Biochemist: A nanobody has an awkward surface to hold here: a β-strand whose backbone is open to hydrogen bonding, greasy side chains beside it, and a loop and helix that bring in charge. A binder must satisfy all of these at once. The target is a DUF503 domain-containing protein from Candidatus Hakubella thermalkaliphila.

Target: MVAVVADVEILLPYSKSLKDKRMIIKSLIDRIGNKGCASISEVDYKDVLQRSRLGIACVSPDSSSANQSIQRIKNKILSKDDVVLLKFEVNFFSL

Starting nanobody: EVQLVESGGGVVQPGGSLRLSCVASRIIVSESEMAWYRQTPGNQRDWLATIKPSGRIFYADSVKGRFTVSRDNAKNTVYLQMNSLRPEDTALYYCRDYLNGYWGQGTLVTVSS

Predicted starting complex, target first:
């Protein structure tokens, strides 16, 4: 069993208020979905209008499945045209 | 092997202009999120600008209005046009491909009187 954790930093260029930011972050979380794996939390920059740091965690049967899951999440972030990816750092943990 | 090769760096006086190029091999720049970064000694790389596959472009506040990103899909190249250069723009400039996570080797820009 393998856990994968991503440390993600994003820019939200169109966010005009903390309410706007929360809506954009919620939309991003909904796009990522929870198809058997992802827990997502904002872990820094909560009071910064146009920046966010997200922690993303998944559990999978093996390293290949864990990598596929985290790469699908990365691609969903990249496909969102109003979000700029600044950092996507991944760590894998055998359990 | 994917390669990103930056060029066009050099020495320029304050107020001057330079155009940087990032030529890619074995990836298609129009299908990737491509970005420009810069780094001064002892500091982390600073994000400057991103071009999305859609062609939408975003800039850091520090360079907005002075720097312009463009892309030539036929040449598989991303450009950074730098105008109104200041001594604080002196740095090693990098391009990055976020889809595959690659960096170039960098091109040095020196702005001095």

Structural biologist: Residues are counted straight along each chain, not by an antibody scheme. On the target, the strand is Val84 to Phe88, with Leu11 on a neighbouring strand. Pro13, Tyr14, Lys80 and Asp81 lie in loops, and Lys74, Asn75 and Leu78 on a helix. Every structure and every effect on binding discussed here comes from a prediction model, not from a laboratory test.

Biochemist: Start with CDR2. The first candidate carries p.Lys52Ile, trading a long, charged side chain for a branched greasy one. What happens?

Structural biologist: Predicted affinity decreases sharply, so the starting nanobody remains the working design. There, the Lys52 side chain hydrogen-bonds to the target's backbone at Leu78, Lys80 and Val83 and lies against Asp81. With Ile52 the model finds no placement it trusts. Isoleucine can neither form those hydrogen bonds nor offer a positive charge to Asp81, which probably explains the loss.

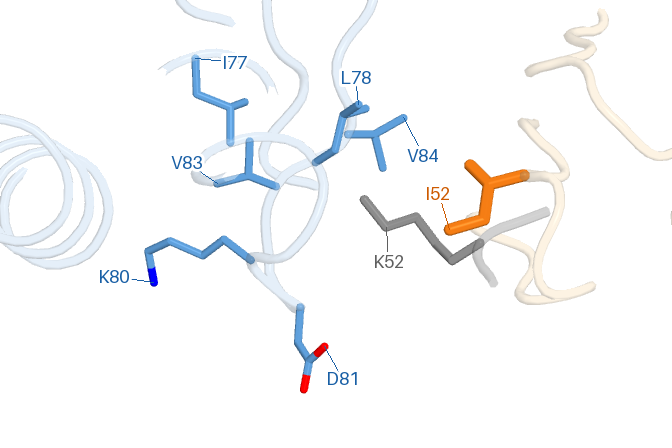
p.Lys52Ile in close-up, with the old side chain gray, the new one orange and target residues including Leu78, Lys80, Asp81 and Val83 blue. The close-ups each come from a single predicted structure, whose polar contacts are dashed; a bond that most other predictions lack is treated as absent in the text.

Biochemist: Also in CDR2, p.Arg56Lys keeps the positive charge but changes the group that carries it.

Structural biologist: This mutation is predicted to be harmless, with no real gain, and the working design stays put. Arg56 touches the target's Tyr14 and Asp81 and forms a salt bridge with Asp81. Lys56 keeps only the contact with Asp81, while Leu99 of the binder gains a backbone hydrogen bond to Lys74. The retained positive charge near an acidic residue may be why little changes.

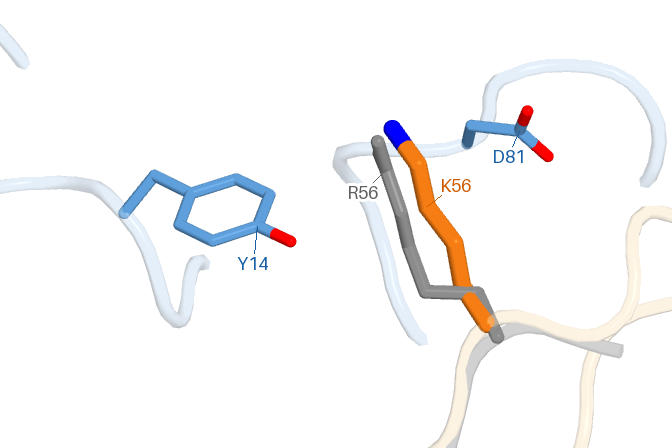
p.Arg56Lys in close-up, with the target's Tyr14 and Asp81.

Biochemist: What about p.Thr50Leu, a larger and greasier residue at the start of CDR2?

Structural biologist: It is predicted to be strongly harmful, and it is not carried forward. Thr50 sits against the target's Val84, but the Leu50 version has no dependable pose. Since Val84 is itself greasy, polarity is an unlikely culprit; the extra bulk is a likelier one.

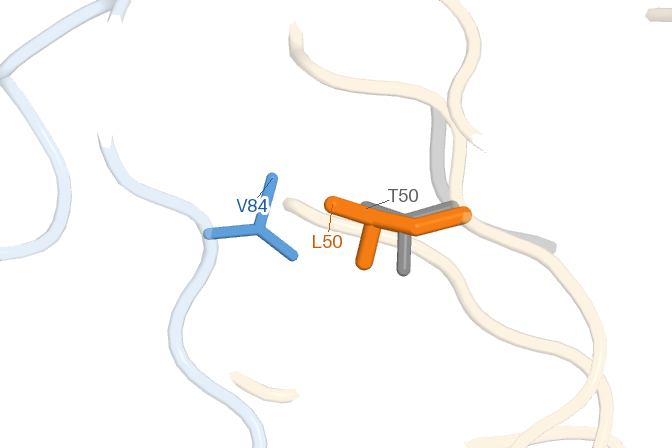
p.Thr50Leu in close-up, beside the target's Val84.

Biochemist: Turn to CDR3. p.Tyr98Arg replaces an aromatic ring with a long, charged chain.

Structural biologist: Predicted affinity drops heavily, and the working design is unchanged. Tyr98 does several jobs: its backbone hydrogen-bonds to Lys74, its side chain hydrogen-bonds to the backbone of Leu85 and Leu86, and it rests on both leucines. No convincing pose survives with Arg98. A charged group is probably a poor substitute for a ring on that greasy strand.

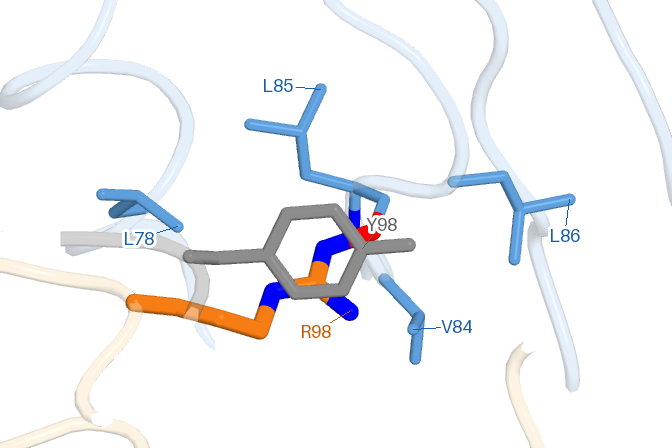
p.Tyr98Arg in close-up, with the target's Leu78, Val84, Leu85 and Leu86.

Biochemist: Next door, p.Leu99Met swaps one greasy side chain for a more flexible one.

Structural biologist: No meaningful change is predicted, so Leu99 stays. It only grazes Lys74, Asn75 and Leu78 on the target's helix, whereas Met99 makes a firmer contact with Leu78. That contact evidently isn't enough to shift the prediction.

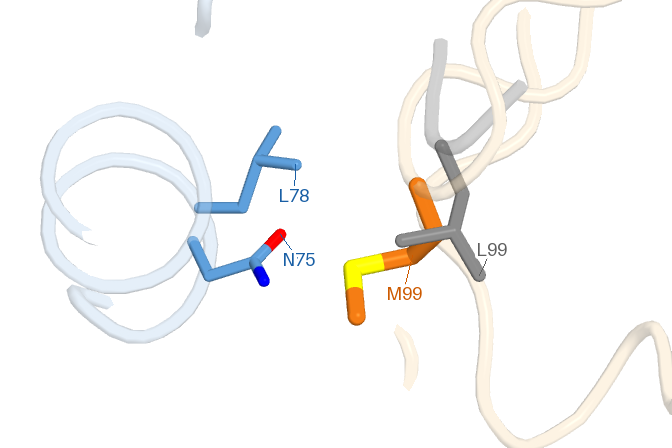
p.Leu99Met in close-up, near the target's Asn75 and Leu78.

Biochemist: Back in CDR2, p.Phe58Tyr adds a hydroxyl to an aromatic ring.

Structural biologist: It is predicted to be harmless but no improvement, and Phe58 is kept. Both rings contact the target's Pro13, Tyr14 and Val84. Tyr58 also hydrogen-bonds to the backbone of Asp81. Keeping the aromatic contacts plausibly preserves the binding, though the added bond brings no visible benefit.

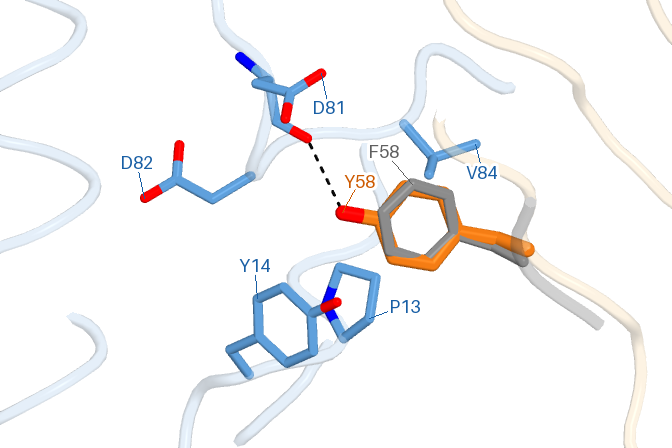
p.Phe58Tyr in close-up, with the target's Pro13, Tyr14, Asp81 and Val84.

Biochemist: p.Arg56Met removes the charge at position 56 but keeps a long side chain. Does that matter?

Structural biologist: Hardly, according to the model: predicted affinity is about level, and Arg56 remains. Met56 loses the salt bridge but still touches Tyr14 and Asp81. Elsewhere, Tyr98 loses its hydrogen bond to the backbone of Leu85. The length of methionine may let it hold the same surface without a charge.

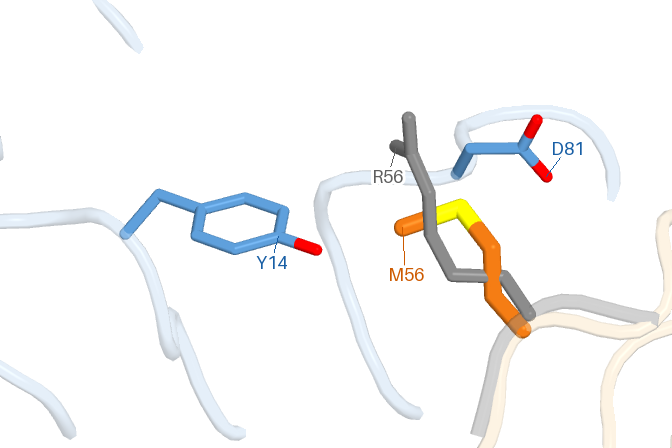
p.Arg56Met in close-up, with the target's Tyr14 and Asp81.

Biochemist: Now p.Leu99Gln, which puts a polar side chain at that CDR3 position.

Structural biologist: Predicted affinity increases, and Gln99 enters the working design. Where Leu99 only skims the helix, Gln99 settles against Leu78 and its backbone hydrogen-bonds to Lys74. A polar side chain may suit a spot near Lys74 and Asn75, but that is tentative: Met99 also reaches Leu78 without helping.

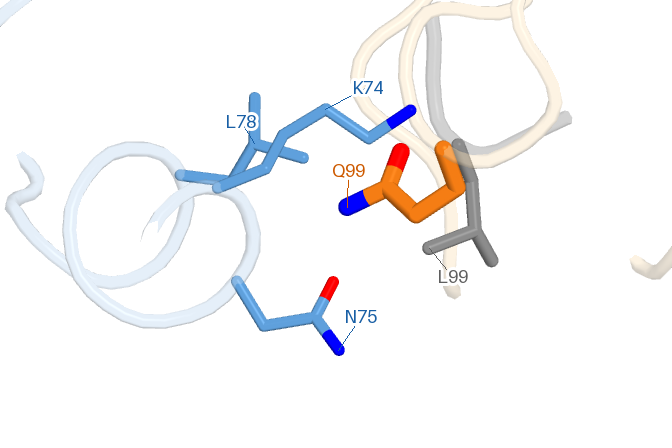
p.Leu99Gln in close-up, with the target's Lys74, Asn75 and Leu78.

Biochemist: With Gln99 in place, p.Lys52Tyr offers CDR2 a ring with a hydroxyl instead of a charged amine.

Structural biologist: It is predicted to be severely harmful, and Lys52 stays. Lysine's hydrogen bonds to the backbone of Leu78, Lys80 and Val83, and its contact with Asp81, have no reliable replacement, because the model can't place this candidate with confidence. Tyrosine can hydrogen-bond, but it lacks the positive charge, a shortcoming it shares with isoleucine.

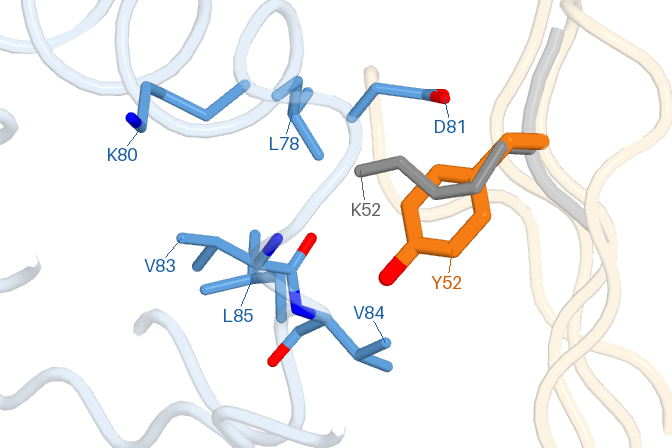
p.Lys52Tyr laid onto the earlier design's pose, with target residues including Leu78, Lys80, Asp81 and Val83.

Biochemist: In CDR1, p.Glu33Asp retains the acid but shortens its side chain.

Structural biologist: Predicted affinity increases, so Asp33 joins Gln99 in the working design. The contacts don't explain it. Glu33 touches Leu78 and its side chain hydrogen-bonds to the backbone of Leu85; Asp33 keeps only the Leu78 contact. Arg56 also loses a hydrogen bond to Tyr14, and Tyr98 its contact with Leu86. On paper that is a poorer interface, so the cause remains open.

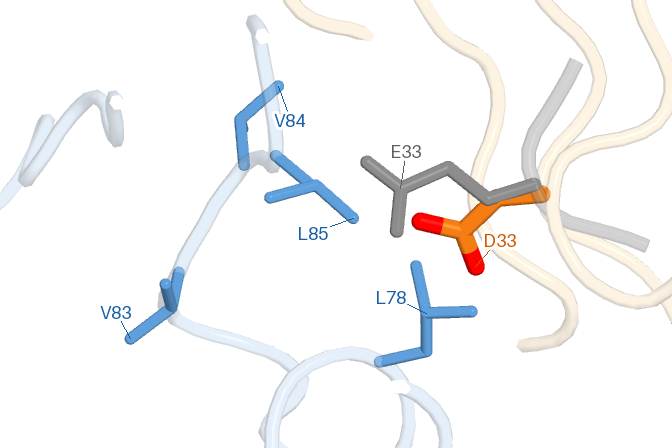
p.Glu33Asp in close-up, with the target's Leu78, Val83, Val84 and Leu85.

Biochemist: Does p.Lys52Tyr fare differently now that Asp33 is present?

Structural biologist: No, a large loss is predicted again, and the working design is untouched. The same lysine contacts are at stake, with the backbone of Leu78, Lys80 and Val83 and with Asp81, and once more no credible pose emerges. The demand for lysine appears not to depend on whether position 33 is Glu or Asp.

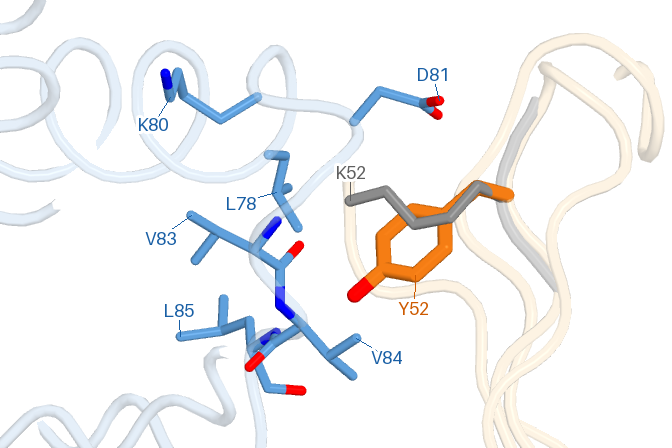
p.Lys52Tyr laid onto the pose of the design carrying Asp33, with target residues including Leu78, Lys80, Asp81 and Val83.

Biochemist: p.Ser54Gly is a small cut in CDR2, removing just the hydroxymethyl group.

Structural biologist: It is predicted to be harmful, clearly though not drastically, and Ser54 is retained. Serine hydrogen-bonds to the target's Asp81; Gly54 has no lasting contact with the target. Losing that polar partner for an acidic residue is the likely cost.

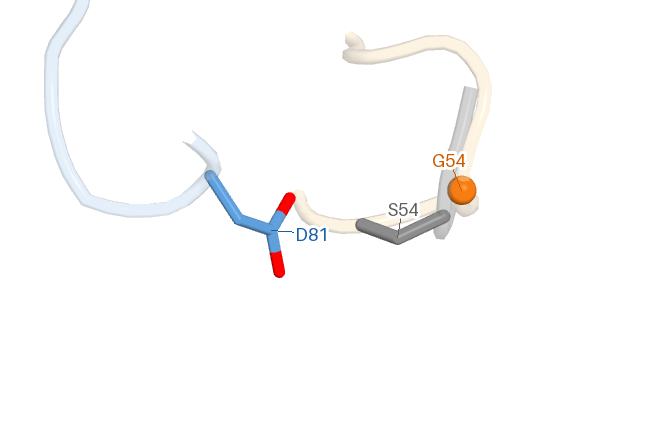
p.Ser54Gly in close-up, beside the target's Asp81.

Biochemist: Try p.Tyr98Arg again, on the design with Asp33 and Gln99.

Structural biologist: Predicted affinity again falls a long way, and Tyr98 stays. This time the contacts look deceptively similar. Both residues keep the backbone hydrogen bond to Lys74 and touch Leu78 and Leu85, while the side chain's hydrogen bond moves from the backbone of Leu86 to that of Leu85. The contact list alone can't account for so large a drop; placing a charge among leucines is a reasonable suspect.

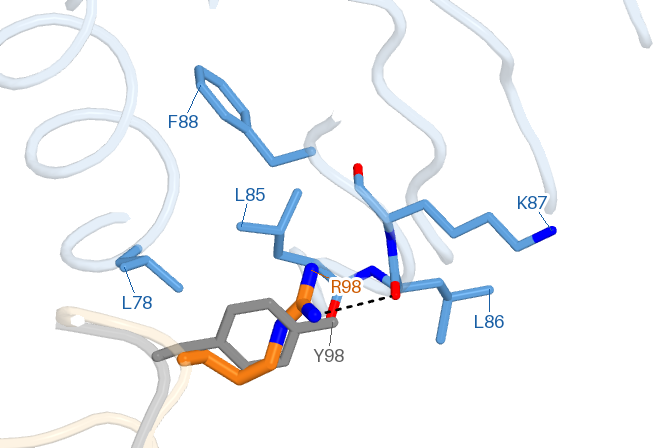
p.Tyr98Arg in close-up on the later design, with the target's Leu78, Leu85, Leu86, Lys87 and Phe88.

Biochemist: And p.Arg56Val, which is both uncharged and short?

Structural biologist: It is predicted to be badly harmful, so Arg56 holds its place. Arginine's contact and salt bridge with Asp81 disappear, leaving Val56 with a faint touch on Tyr14. Met56 also lacks the charge yet is tolerated in the earlier design, so reach probably matters here as well as charge.

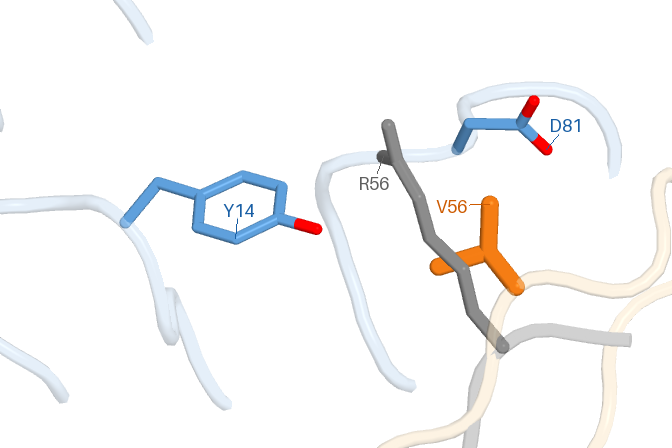
p.Arg56Val in close-up, with the target's Tyr14 and Asp81.

Biochemist: Return to CDR3 with p.Gln99His, one polar side chain for another.

Structural biologist: The prediction barely moves, and Gln99 is kept. Both side chains rest on the target's Leu78, a shared contact that fits the neutral result.

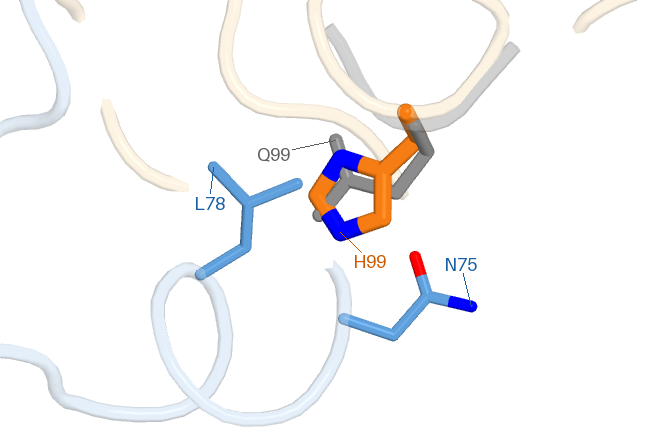
p.Gln99His in close-up, near the target's Asn75 and Leu78.

Biochemist: p.Tyr98Trp exchanges one aromatic side chain for a larger one.

Structural biologist: Predicted affinity increases greatly, and Trp98 becomes part of the working design. The backbone hydrogen bond to Lys74 and the contacts with Leu78 and Leu85 persist. Trp98 adds contacts with Leu86, Lys87 and Phe88, while its side chain hydrogen-bonds to the backbone of Leu85 rather than Leu86. The larger aromatic surface likely covers more of the strand.

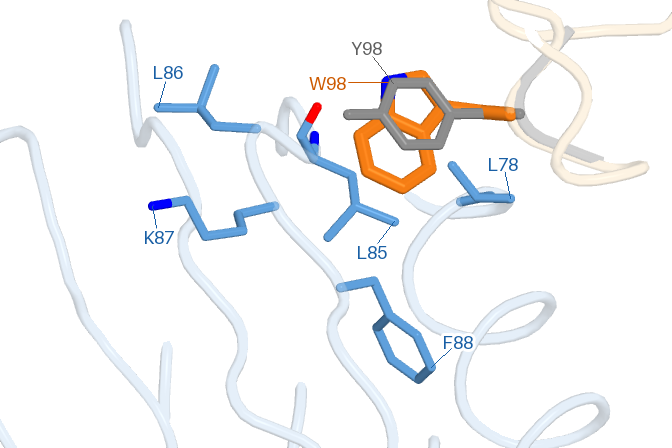
p.Tyr98Trp in close-up, with the target's Leu78, Leu85, Leu86, Lys87 and Phe88.

Biochemist: With Trp98 there, what does p.Gln99Leu do, restoring the original residue?

Structural biologist: It is predicted to be harmless, and Gln99 remains. Gln99 touches Leu78; Leu99 instead has a backbone hydrogen bond to Lys74. So the advantage of glutamine seen earlier seems to depend on the surrounding design.

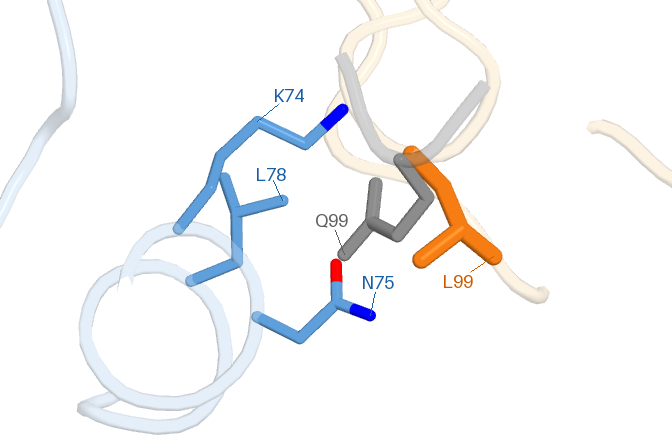
p.Gln99Leu in close-up, with the target's Lys74, Asn75 and Leu78.

Biochemist: p.Arg56Lys can be asked again in this setting too.

Structural biologist: Again there is no appreciable shift, and Arg56 stays. Both side chains form a salt bridge with Asp81, and Lys56 adds a further contact with it. Preserved charge is a sensible explanation for the tie.

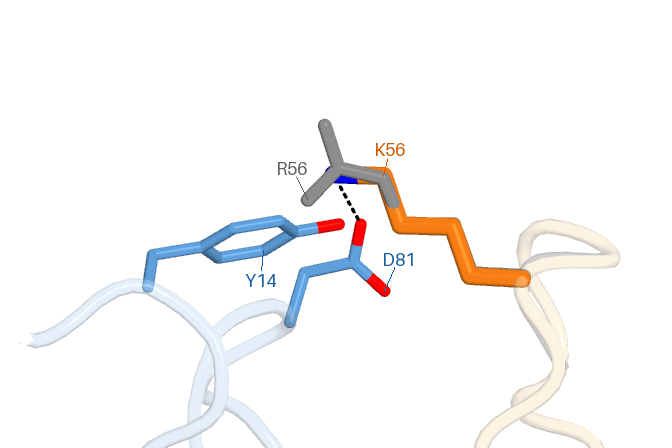
p.Arg56Lys in close-up on the design carrying Trp98, with the target's Tyr14 and Asp81.

Biochemist: Then p.Phe58Asp, an acid in place of an aromatic ring in CDR2.

Structural biologist: Predicted affinity collapses, and the mutation is rejected. Phe58 nestles against the target's Pro13, Tyr14 and Val84; with Asp58 the model offers no believable pose. A small, negatively charged side chain is probably unsuited to that mostly greasy patch.

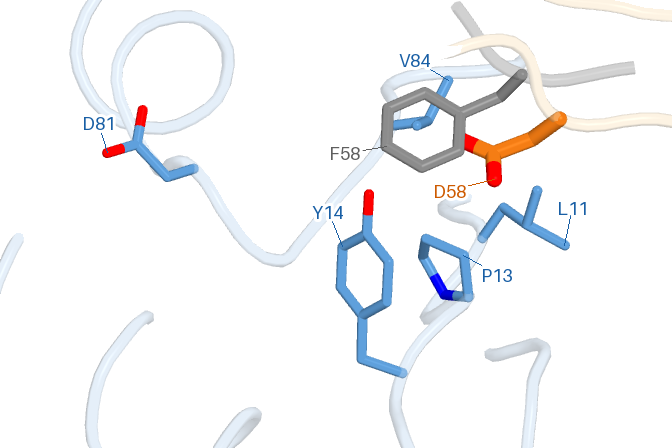
p.Phe58Asp in close-up, with target residues including Pro13, Tyr14, Asp81 and Val84.

Biochemist: Which design comes out on top?

Structural biologist: The one carrying p.Glu33Asp + p.Tyr98Trp + p.Leu99Gln. Its predicted affinity is far above the starting nanobody's, and its modelled interface is confident.

Best design: EVQLVESGGGVVQPGGSLRLSCVASRIIVSESDMAWYRQTPGNQRDWLATIKPSGRIFYADSVKGRFTVSRDNAKNTVYLQMNSLRPEDTALYYCRDWQNGYWGQGTLVTVSS

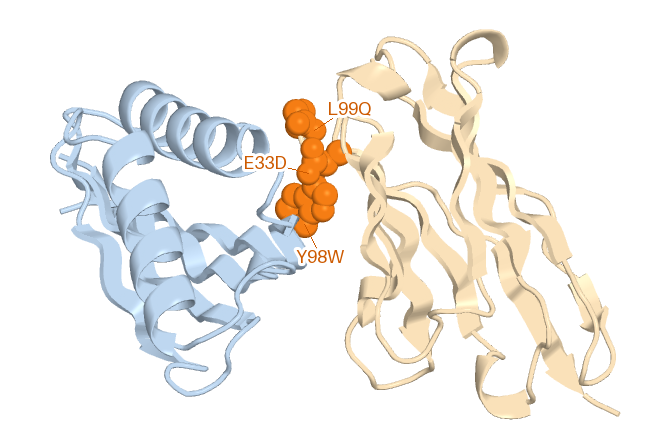
The whole complex, with the target pale blue, the binder pale orange and the side chains that differ from the start shown as orange spheres.

Biochemist: So what does this target want from a binder?

Structural biologist: The predictions favor a large aromatic side chain at position 98, tryptophan above tyrosine, to cover the strand around Leu85 and Leu86; arginine is to be avoided there. Position 58 also wants an aromatic ring, Phe or Tyr, against Pro13, Tyr14 and Val84, and not an acid.

Biochemist: And around the charged loop?

Structural biologist: Keep Lys52, which serves both the loop backbone and Asp81; neither Ile nor Tyr replaces it. Keep Ser54 for its hydrogen bond to Asp81. Position 56 needs a long side chain: Arg and Lys are equivalent, Met passes in the one design where it is tried, and short Val fails. At position 50, keep small Thr and avoid Leu.

Biochemist: That leaves 33 and 99.

Structural biologist: Asp is favored over Glu at 33, for reasons the contacts don't reveal. Position 99 is forgiving: Gln helps in the original setting, yet His and Leu match it later. Tyr37 and Trp47 in the framework also touch the strand region, but no mutation tests them, so leaving them alone is the cautious choice.